Researcher: The target is a heme-binding protein from Aeromonadaceae: MSEPLYRAVRAAGRLADTLENEPGPPVCLAVVDDGGTLVYLHRMAGAPARLVAIATAKAYTAVRMGQPTQSFRERLERERLTLADFQDTGLTSLPGGWPLSLTGNLWAGLGISGRTLAEDERLCRRWLDSLNMDSQGETGGVAS

The starting minibinder is: MVTHADIAYFLIVDVEPAPDGRKRVTVVLGMKSGDVYESTFEIPDSAPPGEAAHEVADEMLRAYERKVARELGIKLN

Here is the predicted structure of the unmutated complex.
């Protein structure tokens, strides 16, 4: 994997380790590459196995749609669309997925599952903040 | 210096409790070549599994690079 992508993977690992020392339910973290391929998975101790597919779908949706999964959910509601309209069974409307613009116009996606949807989304923002100390509009490379 | 260009995927597939205040971590490193490395190891409950997993992955990557270097040397002989 590219060095920018590997740094994003390492940041996810650091977040998971930080969460080991914080109160709250264990989570699953997934990173997908620009092609939508799973390149990193971390299921924290005690996290139910069902979280793997959910975290993966959030990461996949974020990179495919180029936006946080919360923003995608808001679009579906606003435009009265369903997931089925997109003809991609890998998509989810669950918040907790966040895209990252890498160098060279490459993208990655992070998905986190295991807490409330709002908490999962806040954890994605923590991951992004640790990567982009100069962030101006780099909340996953999505215009907001 | 270790490069990550040859890595296809990196999975921390399981973190389980183990006896005597330890936890068991399973790591899988998949290479673009198709080579796959897997290790299951124990760490203290207080130890960060992500950091430990990355250290093990770095060791796997170094082993991969030594394997490739030996294969190229063999082909040149």
């Amino acid at each position: 994997m590219s060095e920018p992508l590997y740094r994003a993977v390492r940041a996810a690992g650091r977040l998971a380790d930080t969460l080991e020392n914080e109160p709250g339910p264990p989570v699953c973290l997934a990173v997908v590459d620009d092609g939508g391929t799973l390149v990193y998975l971390h299921r924290m101790a005690g996290a139910p196995a069902r979280l793997v597919a959910i975290a993966t779908a959030k990461a996949y949706t974020a990179v495919r749609m180029g936006q946080p999964t919360q923003s995608f959910r808001e679009r579906l509601e606003r435009e009265r669309l369903t997931l089925a309209d997109f003809q991609d069974t890998g998509l989810t409307s669950l918040p907790g997925g966040w895209p990252l613009s890498l160098t060279g116009n490459l993208w990655a996606g992070l998905g986190i599952s295991g807490r409330t949807l709002a908490e999962d989304e806040r954890l994605c923002r923590r991951w992004l903040d640790s990567l982009n100390m100069d962030s101006q509009g780099e909340t996953g490379g999505v215009a907001s | 210096m270790v490069t990550h260009a040859d890595i296809a995927y990196f999975l921390i597939v399981d973190v389980e409790p183990a006896p005597d205040g330890r936890k068991r971590v399973t790591v899988v490193l998949g290479m673009k070549s198709g080579d796959v490395y897997e290790s299951t190891f124990e760490i203290p409950d207080s130890a960060p599994p992500g950091e430990a997993a990355h250290e093990v992955a770095d060791e796997m990557l170094r082993a991969y690079e030594r394997k490739v270097a030996r294969e190229l040397g063999i082909k040149l002989n």

Modeller: All structures and outcomes here are computed predictions, untested by experiment.

Researcher: What do the binder edits D14E, P49H and G50T do?

Modeller: Computed binding goes down sharply. Binder H49 and T50 form hydrogen bonds to the target, but E14 trades a salt bridge with target R43 for contact with A45. The salt bridge from binder K23 to target E20 also disappears, and these losses may outweigh the gains.

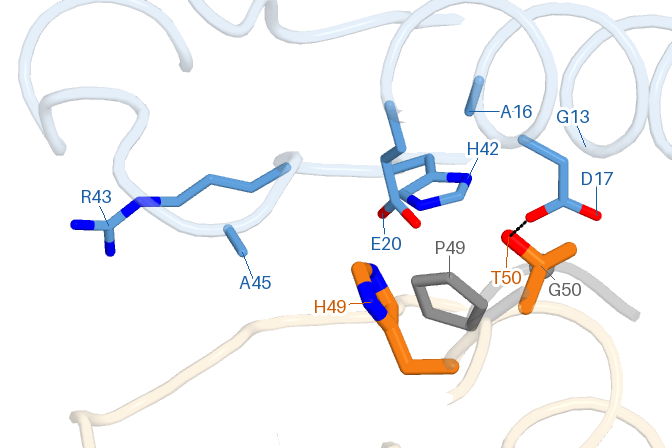
G50T and P49H near target G13, D17, E20 and H42, with old side chains gray, new ones orange and target residues blue. Each close-up shows one of several predicted models, with close polar atoms joined by dashes; only those that persist from model to model count as bonds in the text.

Researcher: Back on the starting design, what about D6Y, K23G and P48Y?

Modeller: The mutant is predicted to be strongly deleterious, with no reliable placement on the target. Glycine cannot keep the salt bridge to target E20, and tyrosine replaces a proline resting against target D17. Either could matter.

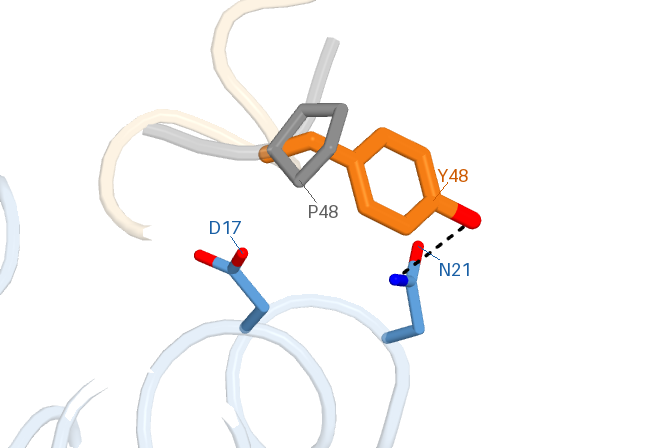
P48Y beside target D17 and N21.

Researcher: And K23E with E51Y?

Modeller: It underperforms badly in silico, and its pose is uncertain. Target E20 may repel the glutamate replacing its lysine partner, though the effect of E51Y, where the binder backbone bonded to target D17, cannot be separated.

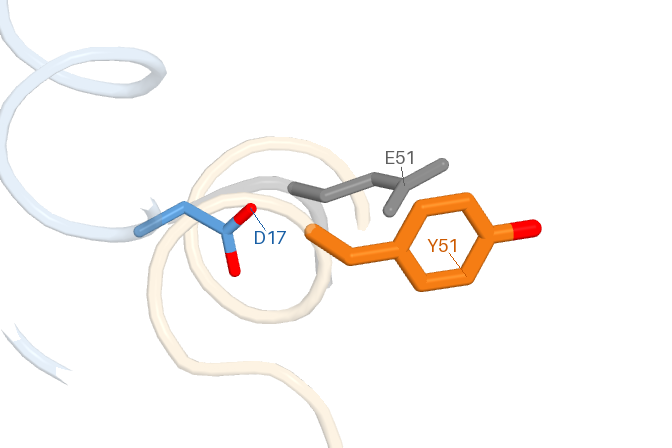
E51Y beside target D17.

Researcher: How do I7Y, L11T and V15Y fare?

Modeller: They are predicted to diminish binding greatly, leaving no dependable pose. Binder I7 and V15 originally lie against target M1 and A45, where tyrosines may be too bulky.

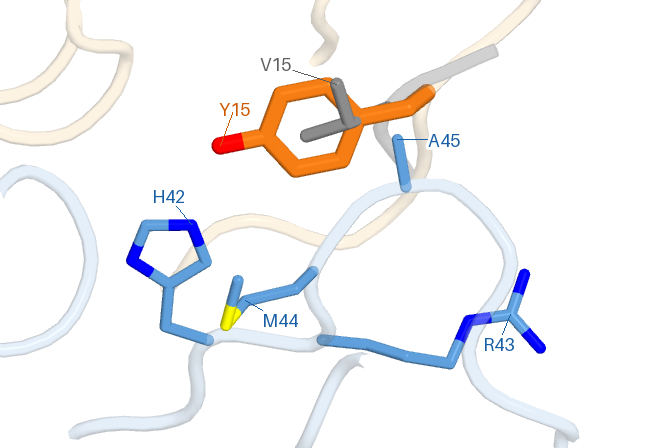
V15Y, overlaid on the earlier pose, near target H42, R43, M44 and A45.

Researcher: What about I7F with P48N?

Modeller: The pair is predicted to be neutral and is not kept. Binder F7 retains the backbone bond to target M1, and N48 adds a hydrogen bond to target N21. Backbone pairing with target V39 shifts from binder F10 to L11.

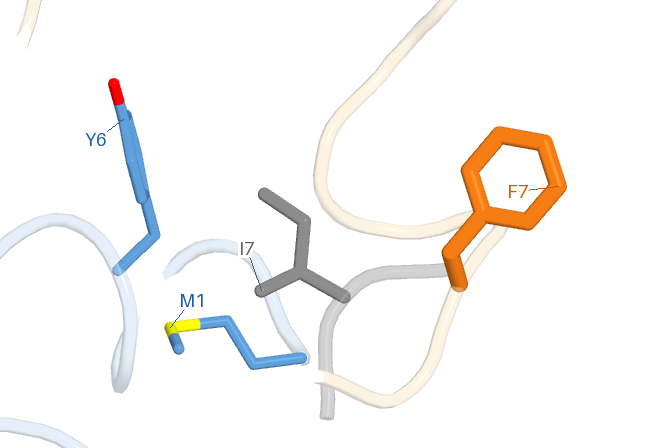
I7F near target M1 and Y6.

Researcher: And H4M with I7L?

Modeller: Computed binding goes down. Leucine preserves the contacts with target M1, but methionine loses the histidine's hydrogen bond and packing with target E3. That may contribute, as may the loss of binder K23's salt bridge.

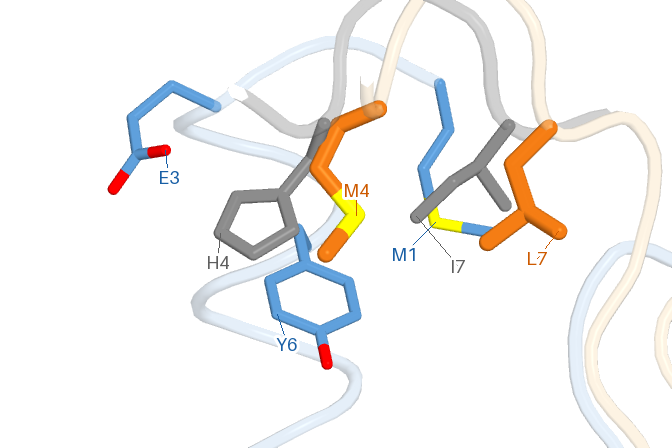
H4M and I7L near target M1, E3 and Y6.

Researcher: What happens with H4P and A5D?

Modeller: This mutant is computed to be unfavorable. Both positions keep their backbone bonds to target M1, but proline cannot supply histidine's hydrogen bond to target E3. The aspartate may also sit poorly near that acidic residue.

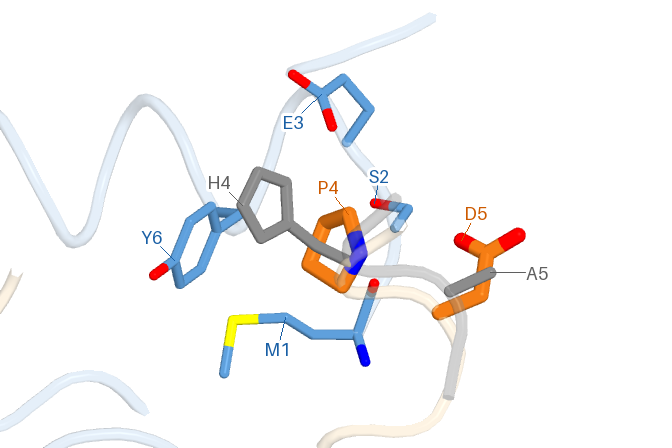
H4P and A5D near target M1, S2, E3 and Y6.

Researcher: How about A5F, F10L and V13I?

Modeller: Computed binding is about unchanged, so the starting design remains the running best. Binder F5 gains contact with target S2, and the I13 backbone bonds to target R43. Binder L10 preserves the packing against target Y40 and the strand pairing.

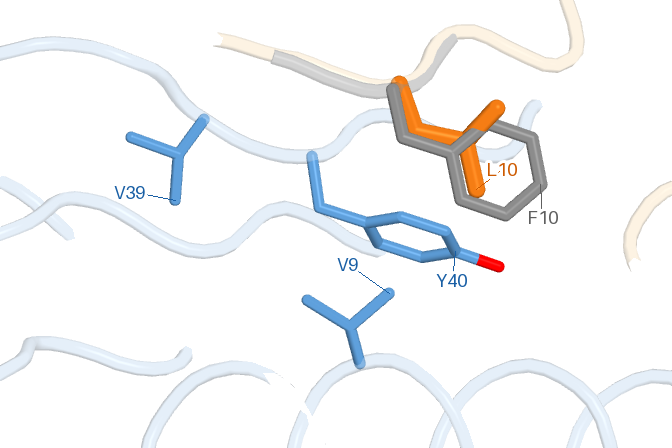
F10L near target V9, V39 and Y40.

Researcher: And F10I, L11E and H54S?

Modeller: They are predicted to be highly deleterious, and the binder has no trustworthy placement. Serine is probably too short to replace histidine against target Y6 and R10, while glutamate puts a charge near target Y40 and L41.

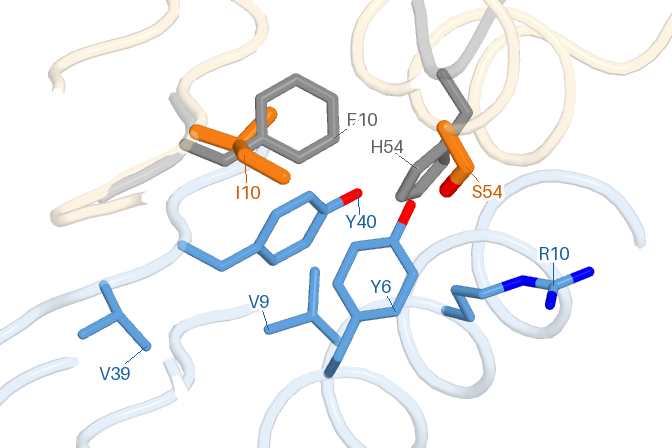
F10I and H54S near target Y6, R10, V39 and Y40.

Researcher: What do I12V and V13I do?

Modeller: This mutant outperforms the start by a wide margin in silico and becomes the running best. Binder V12 gives up packing against target Y40, keeps its contacts with L41 and H42, and adds backbone pairing with R43. Binder I13 only grazes target R43, as valine did. A smaller residue at position 12 may let the strands pair further along, though neither edit is tested alone.

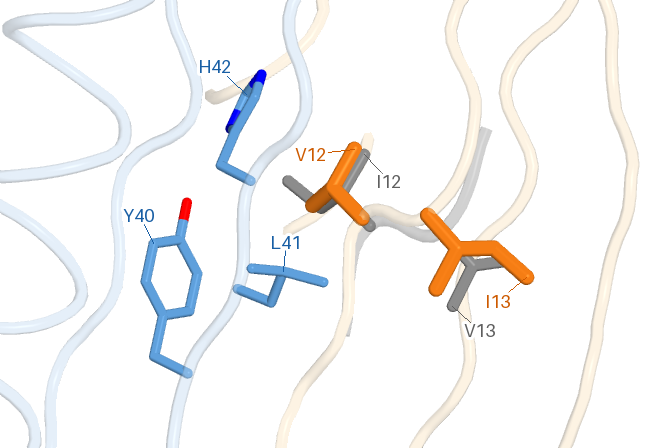
I12V and V13I beside target Y40, L41 and H42.

Researcher: Building on that, what about D6F, D14Y and P49Y?

Modeller: Computed binding drops steeply, and no clear pose emerges. The edits remove the aspartate paired with target R43 and the proline against target E20. Large aromatics may suit neither spot.

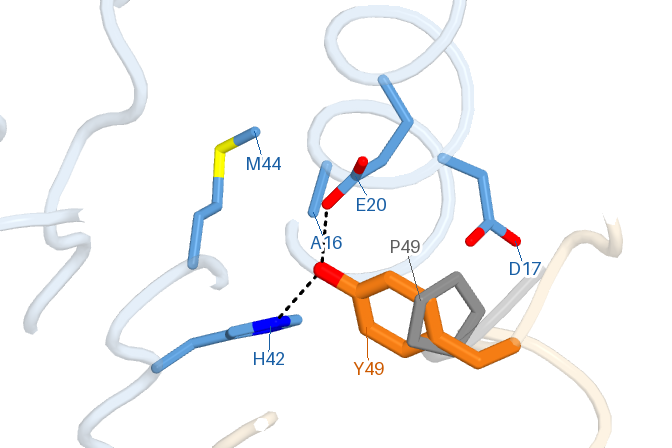
P49Y near target D17, E20 and H42.

Researcher: And I7F, P49N and E51M?

Modeller: The set is computed to be very unfavorable, with its placement unresolved. Since I7F appears in an earlier neutral mutant, suspicion falls on the start of the binder helix, which normally meets target D17 and E20.

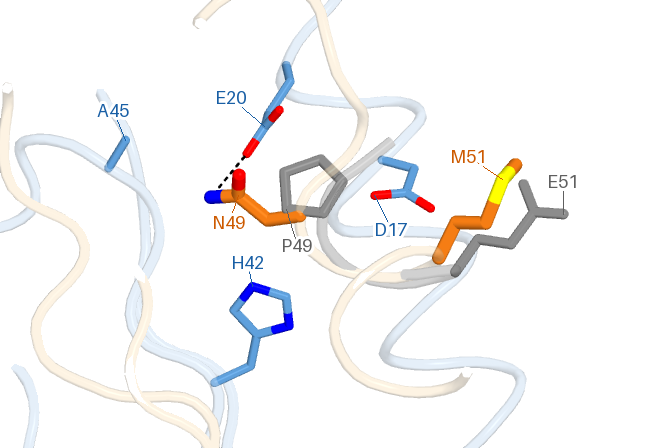
P49N and E51M near target D17, E20 and H42.

Researcher: How do I7M, F10W and H54V compare?

Modeller: They underperform the running best in silico. Binder M7 lets go of target M1, V54 loses target V9, and binder H4 loses target E3. Backbone pairing with target V39 and L41 moves from binder position 10 to L11, suggesting that bulky tryptophan shifts the strand.

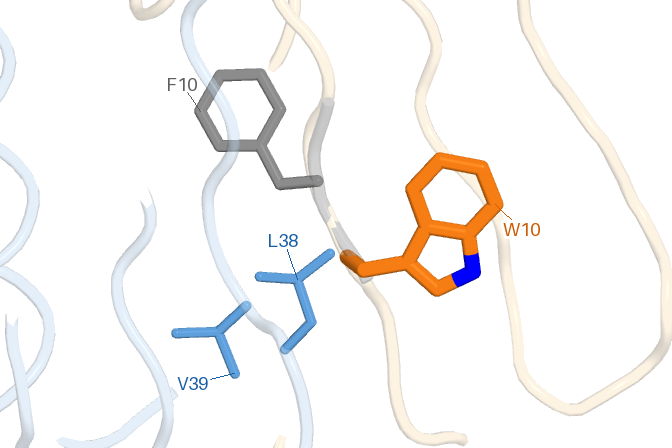
F10W near target L38 and V39, with the old binder overlaid on the new pose.

Researcher: What about Y9D with E51K?

Modeller: The predicted effect is neutral, and neither edit carries forward. Binder K51 still bonds to target D17 through its backbone, which may explain why charge reversal is tolerated. Binder D9 only brushes target V39 and binder H4 loses hydrogen bonds, but new contacts, including binder A8 with target M1, may compensate.

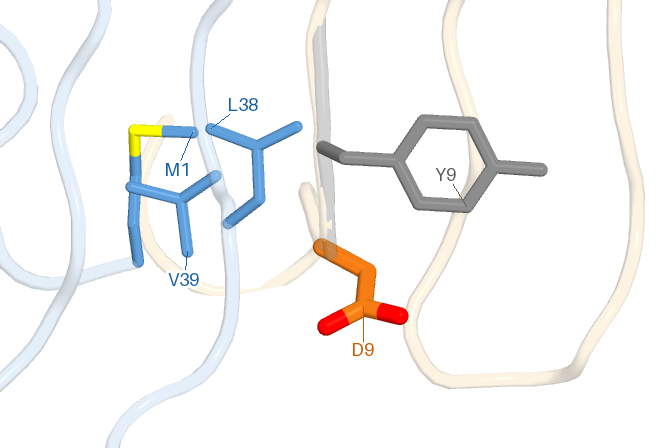
Y9D near target M1, L38 and V39.

Researcher: And A5Y, F10L and R22K?

Modeller: Together they are predicted to boost binding, giving a new running best. Binder Y5 adds packing against target S2. Binder L10 keeps the strand pairing and target Y40 but loses V9, while binder position 22 makes no stable contact either way. Similar edits at positions 5 and 10 appear in a neutral mutant, so the contacts do not fully explain the gain.

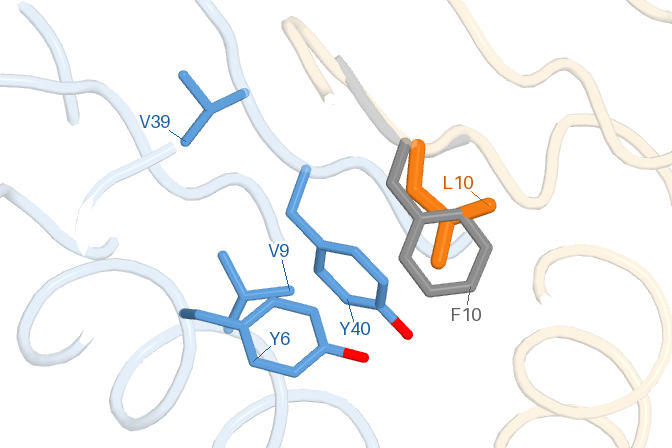
F10L near target Y6, V9, V39 and Y40.

Researcher: From there, what do A8I and Y9L do?

Modeller: They are predicted to diminish binding severely. Binder I8 loses alanine's glancing contacts, and L9 leans on target M1 rather than V39. The branched isoleucine may fit poorly where the binder strand begins.

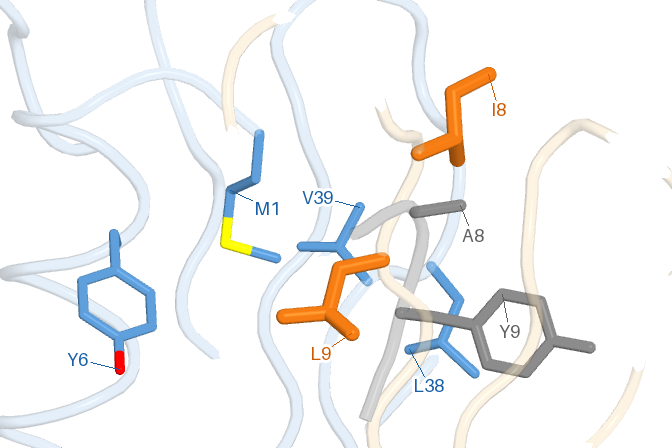
Y9L and A8I near target M1, Y6, L38 and V39.

Researcher: Which design is best overall?

Modeller: The one carrying A5Y, F10L, I12V, V13I and R22K, which far outperforms the start in silico and has a confidently predicted interface: MVTHYDIAYLLVIDVEPAPDGKKRVTVVLGMKSGDVYESTFEIPDSAPPGEAAHEVADEMLRAYERKVARELGIKLN

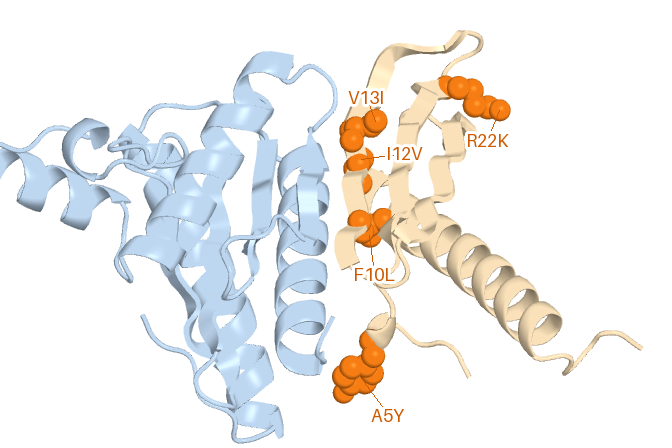
The final complex, with the target pale blue, the binder pale orange and side chains that differ from the start as orange spheres.

Researcher: What does this target want from a binder?

Modeller: The predictions favor a binder strand that pairs its backbone with target V39, L41 and R43. Modest hydrophobic side chains suit it, with binder L10 against target Y40, V12 against H42 and V15 against A45. In the preceding binder loop, they favor backbone bonds to target M1, histidine at position 4 for target E3, and perhaps an aromatic at 5 for target S2.

Along the target helix, they favor binder K23 and P49 at target E20, the backbone of binder positions 50 and 51 at target D17, and binder H54 against target R10.

They disfavor mutants that replace binder H4, K23, P49 or H54, make position 11 polar, or add bulk at 8, 10 or 15. Every mutant combines edits, so each of these preferences is an inference.